# Reading a minibinder's interface, one mutant at a time

Our starting design was a 73-residue minibinder that laid two helices against a largely helical surface of its target, a bacterial DUF1572 domain-containing protein. Every structure here was predicted, and every verdict on binding was computed from those structures rather than measured.

The target: MTDNRQVADVFLQESIRAFQSMKKLADKSFSQTADVHFYETLDKESNSLEVLITHMHGNMLSRWTDFLTSDGEKEWRDRDGEFEAGTRSREDLIALWEAGWQVLLTTLASLTPEEVLSQVRIRGESHTVLQAIQRQVSHYGYHVGQIVMLCKHWSSLDWQTLSIARGESKLFKPTI

The starting binder: SPVKLSLEEIPEVFERLLDKFEKEFKKPGGSTEKAIAALEKLSRFNEMAMMYWIALMMGGEGADDYDFSEFLN

The two are predicted to dock like this:
Amino acid sequence: MTDNRQVADVFLQESIRAFQSMKKLADKSFSQTADVHFYETLDKESNSLEVLITHMHGNMLSRWTDFLTSDGEKEWRDRDGEFEAGTRSREDLIALWEAGWQVLLTTLASLTPEEVLSQVRIRGESHTVLQAIQRQVSHYGYHVGQIVMLCKHWSSLDWQTLSIARGESKLFKPTI
Amino acid sequence: SPVKLSLEEIPEVFERLLDKFEKEFKKPGGSTEKAIAALEKLSRFNEMAMMYWIALMMGGEGADDYDFSEFLN
């Protein structure tokens, strides 16, 4: 009995640390990225930083609002709208980003060790709280990876553009 | 030689590691040490998979440095 509570507490702490760590990585990447690049895509089939932010925000609000008492896929979620280009400023996008993480982290901080094996529903299917949390660690880790990749790509391209304009293109070799 | 995972294999290994952790956690009379070790392995996998995916998306440079062999036992 006591051992299960200890494992649950470690699990909750490790999960919170994982989410905070990936958020910090994305925040650093955003801070190194010029505003214009939030709205650009690598090609017609890829998502911009804007889309990644709105998608993650929509998922976070849907999954974590009333987490223990309502389905993790809310009827009010507009998934299609998350993938459309909008008119939001960078400041508005960052506000969505922060609001989504706030709901998630507040929810996790409120969980007790006893709730880790309780059940939640996501699109009508039953999951343990443990599964629901860790599957989002994996899911958001994937999207944070996309964010980091895009930010590094745009930063590399900006440097290369400056070098070309000054006749210094041979001093920089792109890694992508 | 390093063991690599395809993009399709990453979710499969994740689910197996999650299942292992959940089973150790749920096991009546189970070992706290074993459950925490399974959790630590799952956490290492999640972090490594994220960095590996970044390397693959960046054109594969550095991807050869990732070895997933510890997660297949």
């Amino acid at each position: 009995m006591t051992d299960n509570r200890q494992v649950a507490d470690v699990f909750l702490q490790e999960s919170i640390r994982a989410f905070q760590s990936m958020k910090k990585l994305a925040d650093k990447s955003f801070s190194q990225t010029a505003d214009v690049h939030f709205y650009e895509t690598l090609d017609k089939e890829s998502n911009s930083l804007e889309v990644l932010i709105t998608h993650m925000h929509g998922n976070m609000l849907s999954r974590w609002t009333d987490f223990l008492t309502s389905d993790g896929e809310k009827e009010w979620r507009d998934r299609d709208g998350e993938f459309e280009a909008g008119t939001r400023s960078r400041e508005d996008l960052i506000a969505l980003w922060e609001a989504g993480w706030q709901v998630l982290l507040t929810t996790l901080a409120s969980l007790t060790p006893e709730e880790v094996l309780s059940q939640v529903r996501i699109r009508g299917e039953s999951h343990t709280v443990l599964q629901a949390i860790q599957r989002q660690v994996s899911h958001y880790g994937y999207h944070v990876g996309q964010i980091v990749m895009l930010c590094k790509h745009w930063s590399s391209l900006d440097w290369q553009t400056l070098s070309i304009a000054r006749g210094e293109s041979k001093l920089f070799k792109p890694t992508i | 030689s390093p063991v690599k995972l395809s993009l399709e294999e990453i979710p499969e290994v994740f689910e197996r590691l999650l299942d292992k952790f959940e089973k150790e956690f749920k096991k009546p009379g189970g070992s706290t040490e074993k459950a925490i070790a399974a959790l630590e392995k799952l956490s290492r996998f999640n972090e490594m998979a994220m960095m590996y995916w970044i390397a693959l998306m960046m054109g594969g440079e550095g991807a050869d440095d990732y070895d997933f062999s510890e997660f297949l036992n």

On the binder's first helix, F21 and F25 covered a hydrophobic target patch around V7, F11 and L130, with polar contacts alongside. The second helix ran from target D3 and V7, past Q134, to Y142 and M149. We will compare each mutant with its parent, the best design up to that point.

## 1. E15→A

We begin in the first helix, where E15→A replaced a glutamate that formed a salt bridge with target R135. The mutant underperformed in silico. Alanine made no lasting contact, and binder L18 also slipped off R135, so the charge pair probably helped secure this stretch.

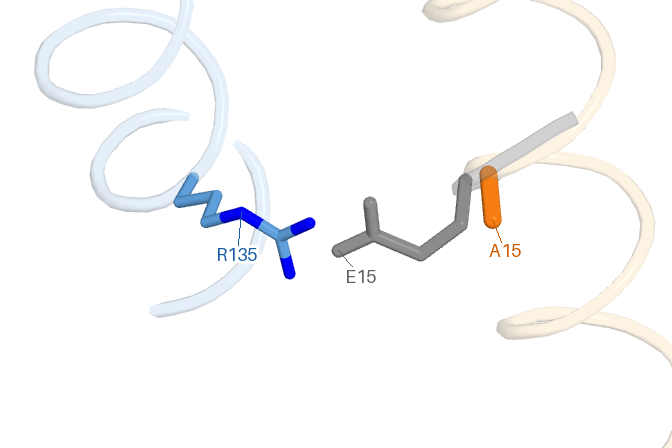
E15→A beside target R135, with the old side chain gray, the new one orange and the target blue. Each close-up shows one of several predicted models, with close polar atoms joined by dashes; only those that persist from model to model count as bonds in the text.

## 2. E22→Q

Further along that helix, E22→Q neutralized a residue that hydrogen-bonded to target T128 and Q131 and leaned against L130. The calculation favored it, and it became the parent. Glutamine kept the T128 bond and rested against Q131 without bonding to it. These contacts offered no clear explanation for the gain.

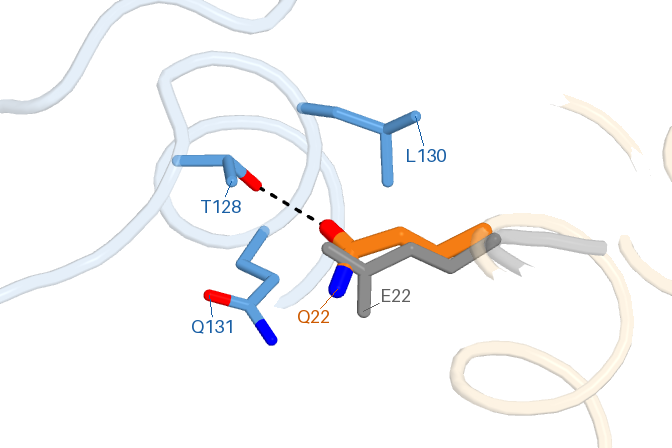
E22→Q with target T128, L130 and Q131.

## 3. S31→A and N46→G

S31→A changed a loop residue with no stable target contact, while N46→G removed a second-helix side chain that hydrogen-bonded to target Q134 and touched V137. The pair was strongly disfavored, and the binder could not be placed reliably. Glycine may have cost a bond and loosened the helix, but neither mutation was tested alone.

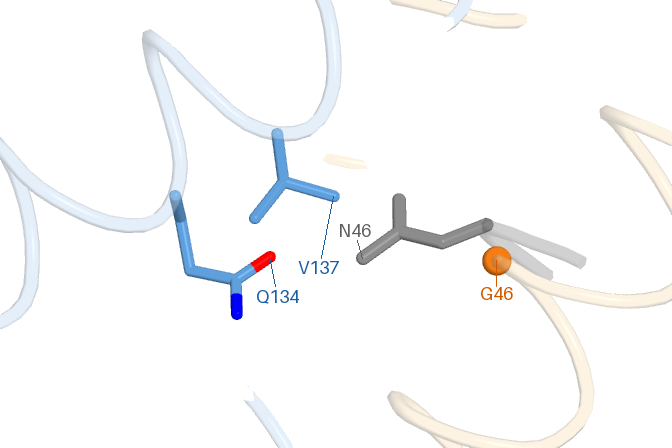
N46→G with target Q134 and V137.

## 4. F21→M

What about one hydrophobic residue for another? F21→M replaced a first-helix ring lying against target V7, F11 and L130. It underperformed by a wide margin in silico. Methionine reached F11 and L130 but lost V7, suggesting that a broad, rigid ring filled this patch better than a flexible chain.

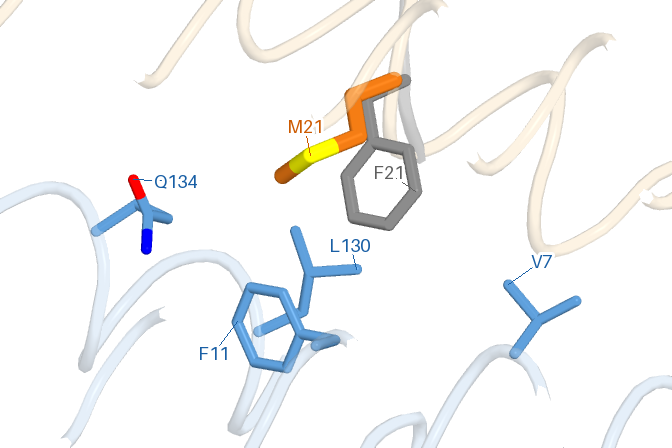
F21→M among target V7, F11, L130 and Q134.

## 5. S31→N

S31→N altered only the loop serine, which had no regular partner on the target. The calculation disfavored it. Asparagine found no partner either, and the parent's salt bridge from binder E47 to target R17 disappeared. An indirect effect through loop shape was one possibility.

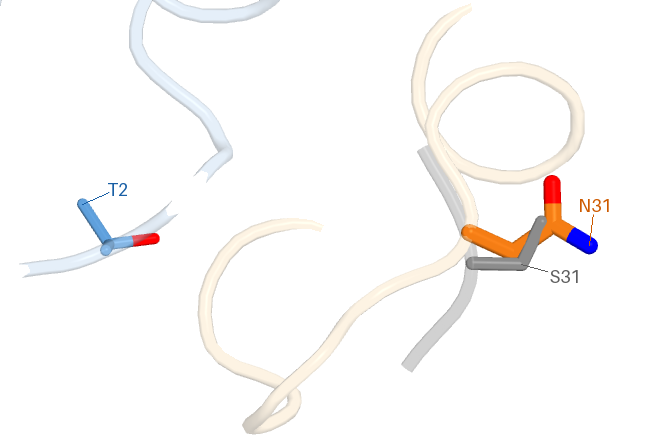
S31→N with target T2.

## 6. N46→G, E47→K and E61→K

In the second helix, N46→G removed the partner of target Q134 and V137, and E47→K reversed the charge facing target R17. E61→K changed a loop residue outside the interface. This mutant underperformed its parent in silico. None of the new residues held a contact, and binder F14 and L18 lost touch with target R135. Losing both a hydrogen bond and a salt bridge plausibly contributed.

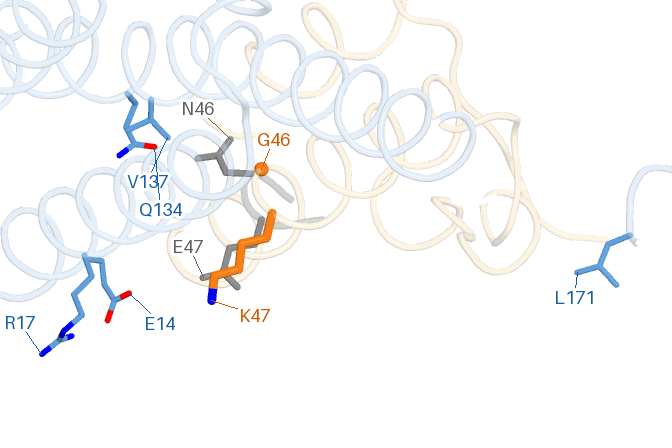
E47→K and N46→G with target residues including R17, Q134 and V137.

## 7. P11→M and S43→Y

P11→M replaced a first-helix proline with no persistent contact, and S43→Y enlarged a second-helix serine that grazed target E14. The calculation heavily disfavored the result. Methionine brushed target S138, while tyrosine lay against target E14, S15 and A18 and hydrogen-bonded to S15 and Q134. Yet binder E15 lost its bridge to target R135. Perhaps the added bulk bought new contacts at the expense of established ones.

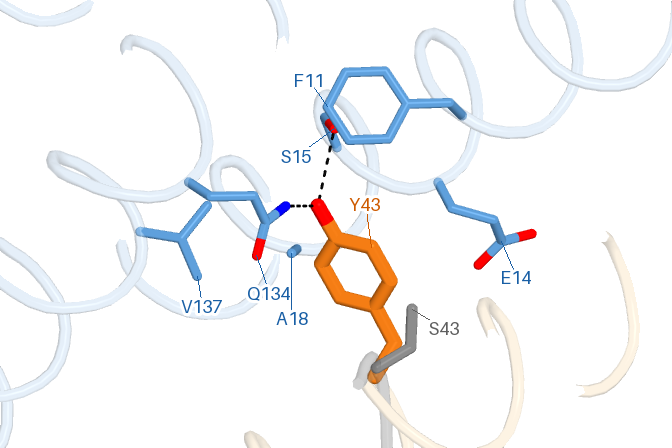
S43→Y with target residues including E14, S15, A18 and Q134.

## 8. I10→L and E15→N

Back in the first helix, I10→L changed a residue off the interface, and E15→N replaced the charged partner of target R135. Together they underperformed badly in silico. Leucine remained unengaged, asparagine hydrogen-bonded to R135, and binder E47 lost its bridge to target R17. As with alanine, the missing charge at position 15 may have mattered, though I10→L could have shared the blame.

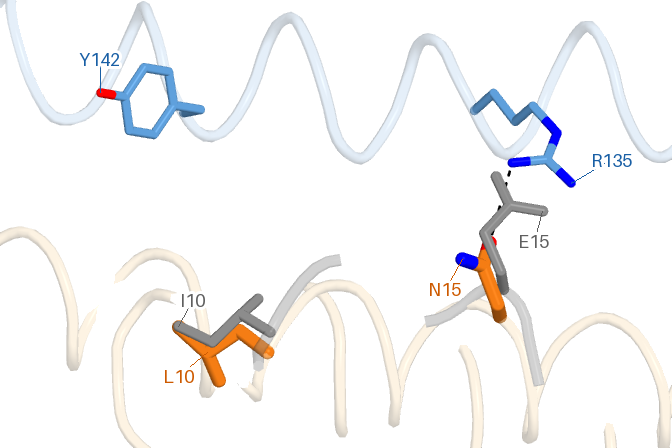
E15→N and I10→L with target R135 and Y142.

## 9. D65→S

D65→S removed a charge from a binder loop position with no steady hold on the target. It was strongly disfavored by the calculation. Serine made no lasting contact either, so the contacts left this result unexplained.

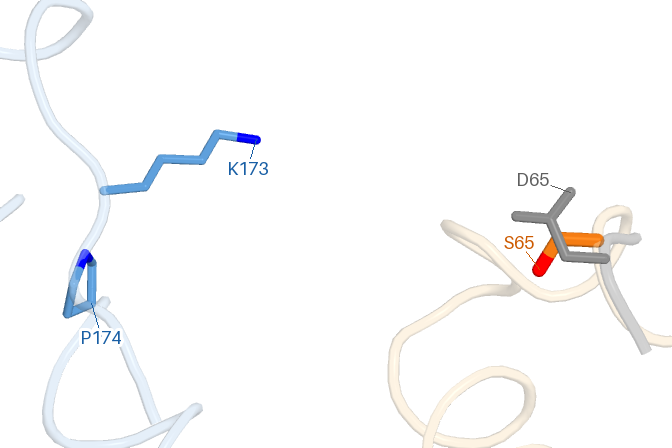
D65→S with target K173 and P174.

## 10. I36→L and W53→Y

Now consider the second helix. I36→L reshaped a residue that only skimmed target Q6 and V7, and W53→Y shrank a ring resting on target Y142 and G145. This mutant outperformed in silico, and both mutations joined Q22 in the new parent.

Leucine settled against target V7 and V10, while tyrosine retained Y142. Binder M50 gained target V144, and binder M57 gained Y142 and Q146, although the bridge to target R17 was lost. A closer hydrophobic fit seemed the likely reason, but we cannot credit either mutation separately.

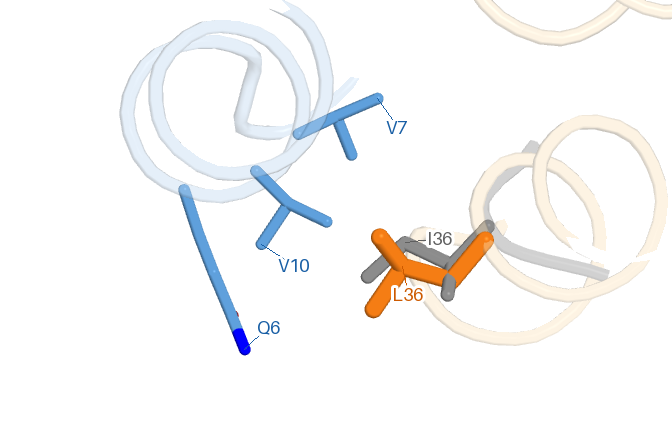
I36→L with target Q6, V7 and V10.

## 11. S43→Y and M57→Y

On the same helix, S43→Y replaced a serine now out of regular contact, and M57→Y replaced a methionine nestled against target Y142, Q146 and M149. The calculation disfavored this pair by a large margin. Binder Y43 met target E14, while Y57 hydrogen-bonded to Y142 and kept M149 but lost Q146. Both mutants carrying Y43 fared poorly, hinting at limited room there without proving it.

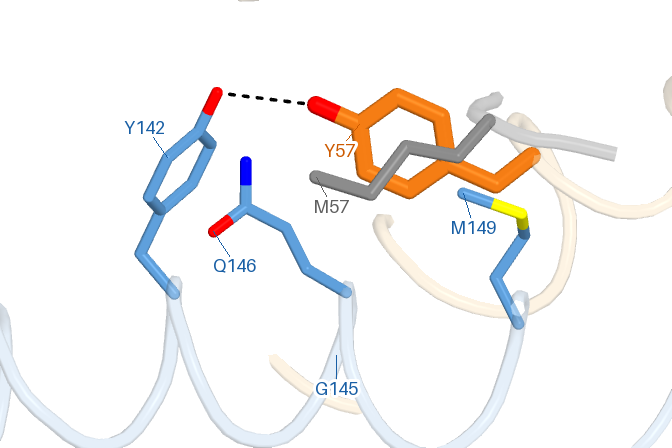
M57→Y with target Y142, G145, Q146 and M149.

## 12. F14→M, L39→I and N46→K

F14→M replaced a first-helix ring lying on target Q134, R135 and S138. In the second helix, L39→I altered the contact with target V10 and F11, and N46→K replaced the partner of Q134 and V137. The mutant underperformed severely in silico. With no trustworthy bound arrangement, there were no new contacts to interpret. Disturbing three interface positions at once may simply have been too much.

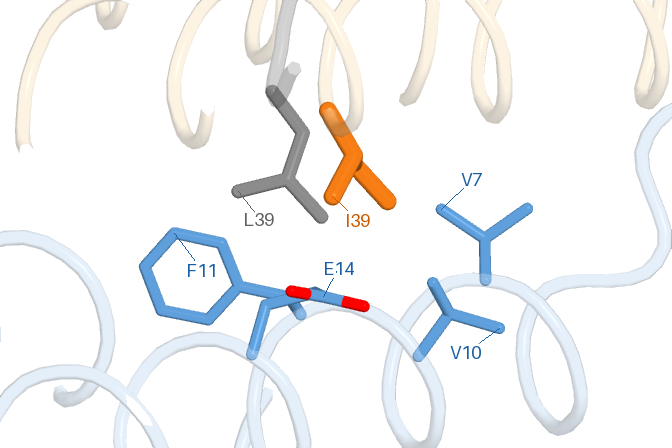
L39→I with target V7, V10, F11 and E14.

## 13. F14→H and Q22→E

F14→H offered target Q134, R135 and S138 a more polar ring, while Q22→E restored the original charge beside target T128, L130 and Q131. The calculation put this mutant about level with the parent, which stayed. Histidine hydrogen-bonded to Q134 and kept S138 but lost R135, and glutamate added a bond to Q131. The mutations might each have been neutral, or might have cancelled out.

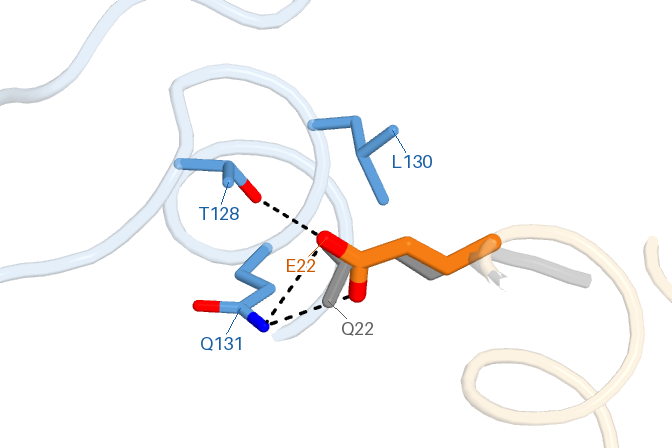
Q22→E with target T128, L130 and Q131.

## 14. Q22→M and E24→Q

Q22→M replaced the amide that bonded to target T128 and touched L130 and Q131, while E24→Q neutralized a first-helix neighbor outside the interface. In silico, the pair greatly underperformed. Methionine kept only L130, and binder Q24 remained unengaged. Losing the T128 hydrogen bond was a plausible cause, though not an isolated one.

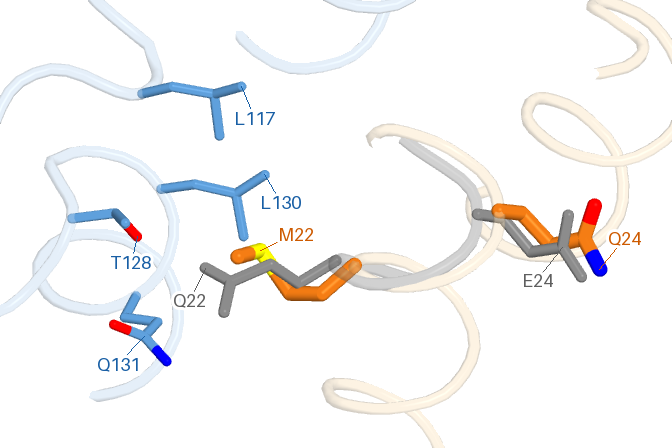
Q22→M and E24→Q with target L117, T128, L130 and Q131.

## 15. K4→L, Q22→E and E47→D

K4→L in a loop and E47→D in the second helix changed residues without stable target contacts in this parent. Q22→E again changed the partner of target T128, L130 and Q131. The calculation favored the combination, and all three were kept. Binder D47 formed a salt bridge with target R17, E22 bonded to both T128 and Q131, and L4 stayed off the interface. The added polar contacts may have helped, although glutamine had beaten glutamate when position 22 alone was changed.

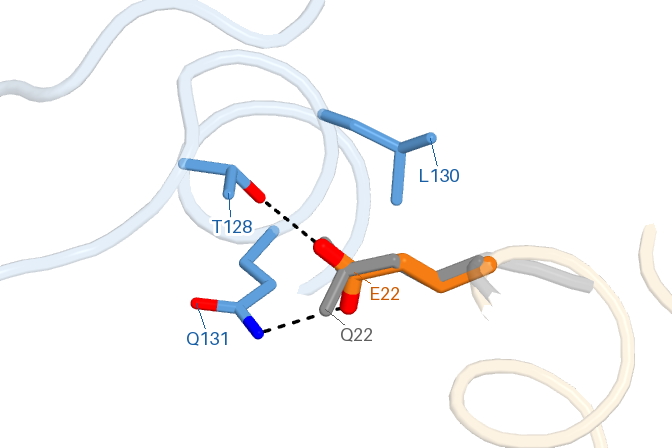
Q22→E beside target T128, L130 and Q131.

## What the predictions favor

That last mutant was the best overall, far outperforming the start in silico with a confidently predicted interface. It carried K4→L, I36→L, E47→D and W53→Y, with position 22 back at glutamate.

The final binder: SPVLLSLEEIPEVFERLLDKFEKEFKKPGGSTEKALAALEKLSRFNDMAMMYYIALMMGGEGADDYDFSEFLN

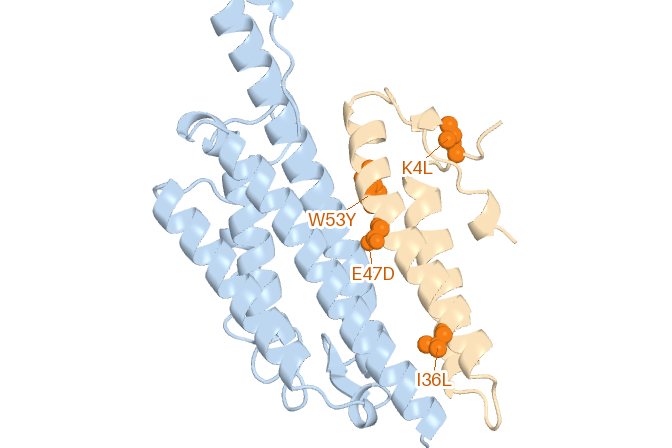
The final complex, with the target pale blue, the binder pale orange and side chains that differ from the start as orange spheres.

So what should we take away? The predictions favored hydrophobic coverage of target V7, V10, F11 and L130, supplied by binder rings F21 and F25 and leucines L36 and L39. Further along, binder M50, Y53, I54, M57 and M58 covered the target helix from G141 to M149.

The favored design also matched polar groups: acids at binder positions 15 and 47 faced target R135 and R17, and binder N46 bonded to target Q134, against which the F14 ring rested. At binder position 22, either glutamate or glutamine supplied the bond to target T128.

The clearest things to avoid were methionine at binder position 21, alanine at 15, and the loop mutations S31→N and D65→S, which hurt despite lying outside the interface. Tyrosine at 43 or 57, methionine at 22 and replacements of N46 were disfavored only in combinations, so those warnings were less certain.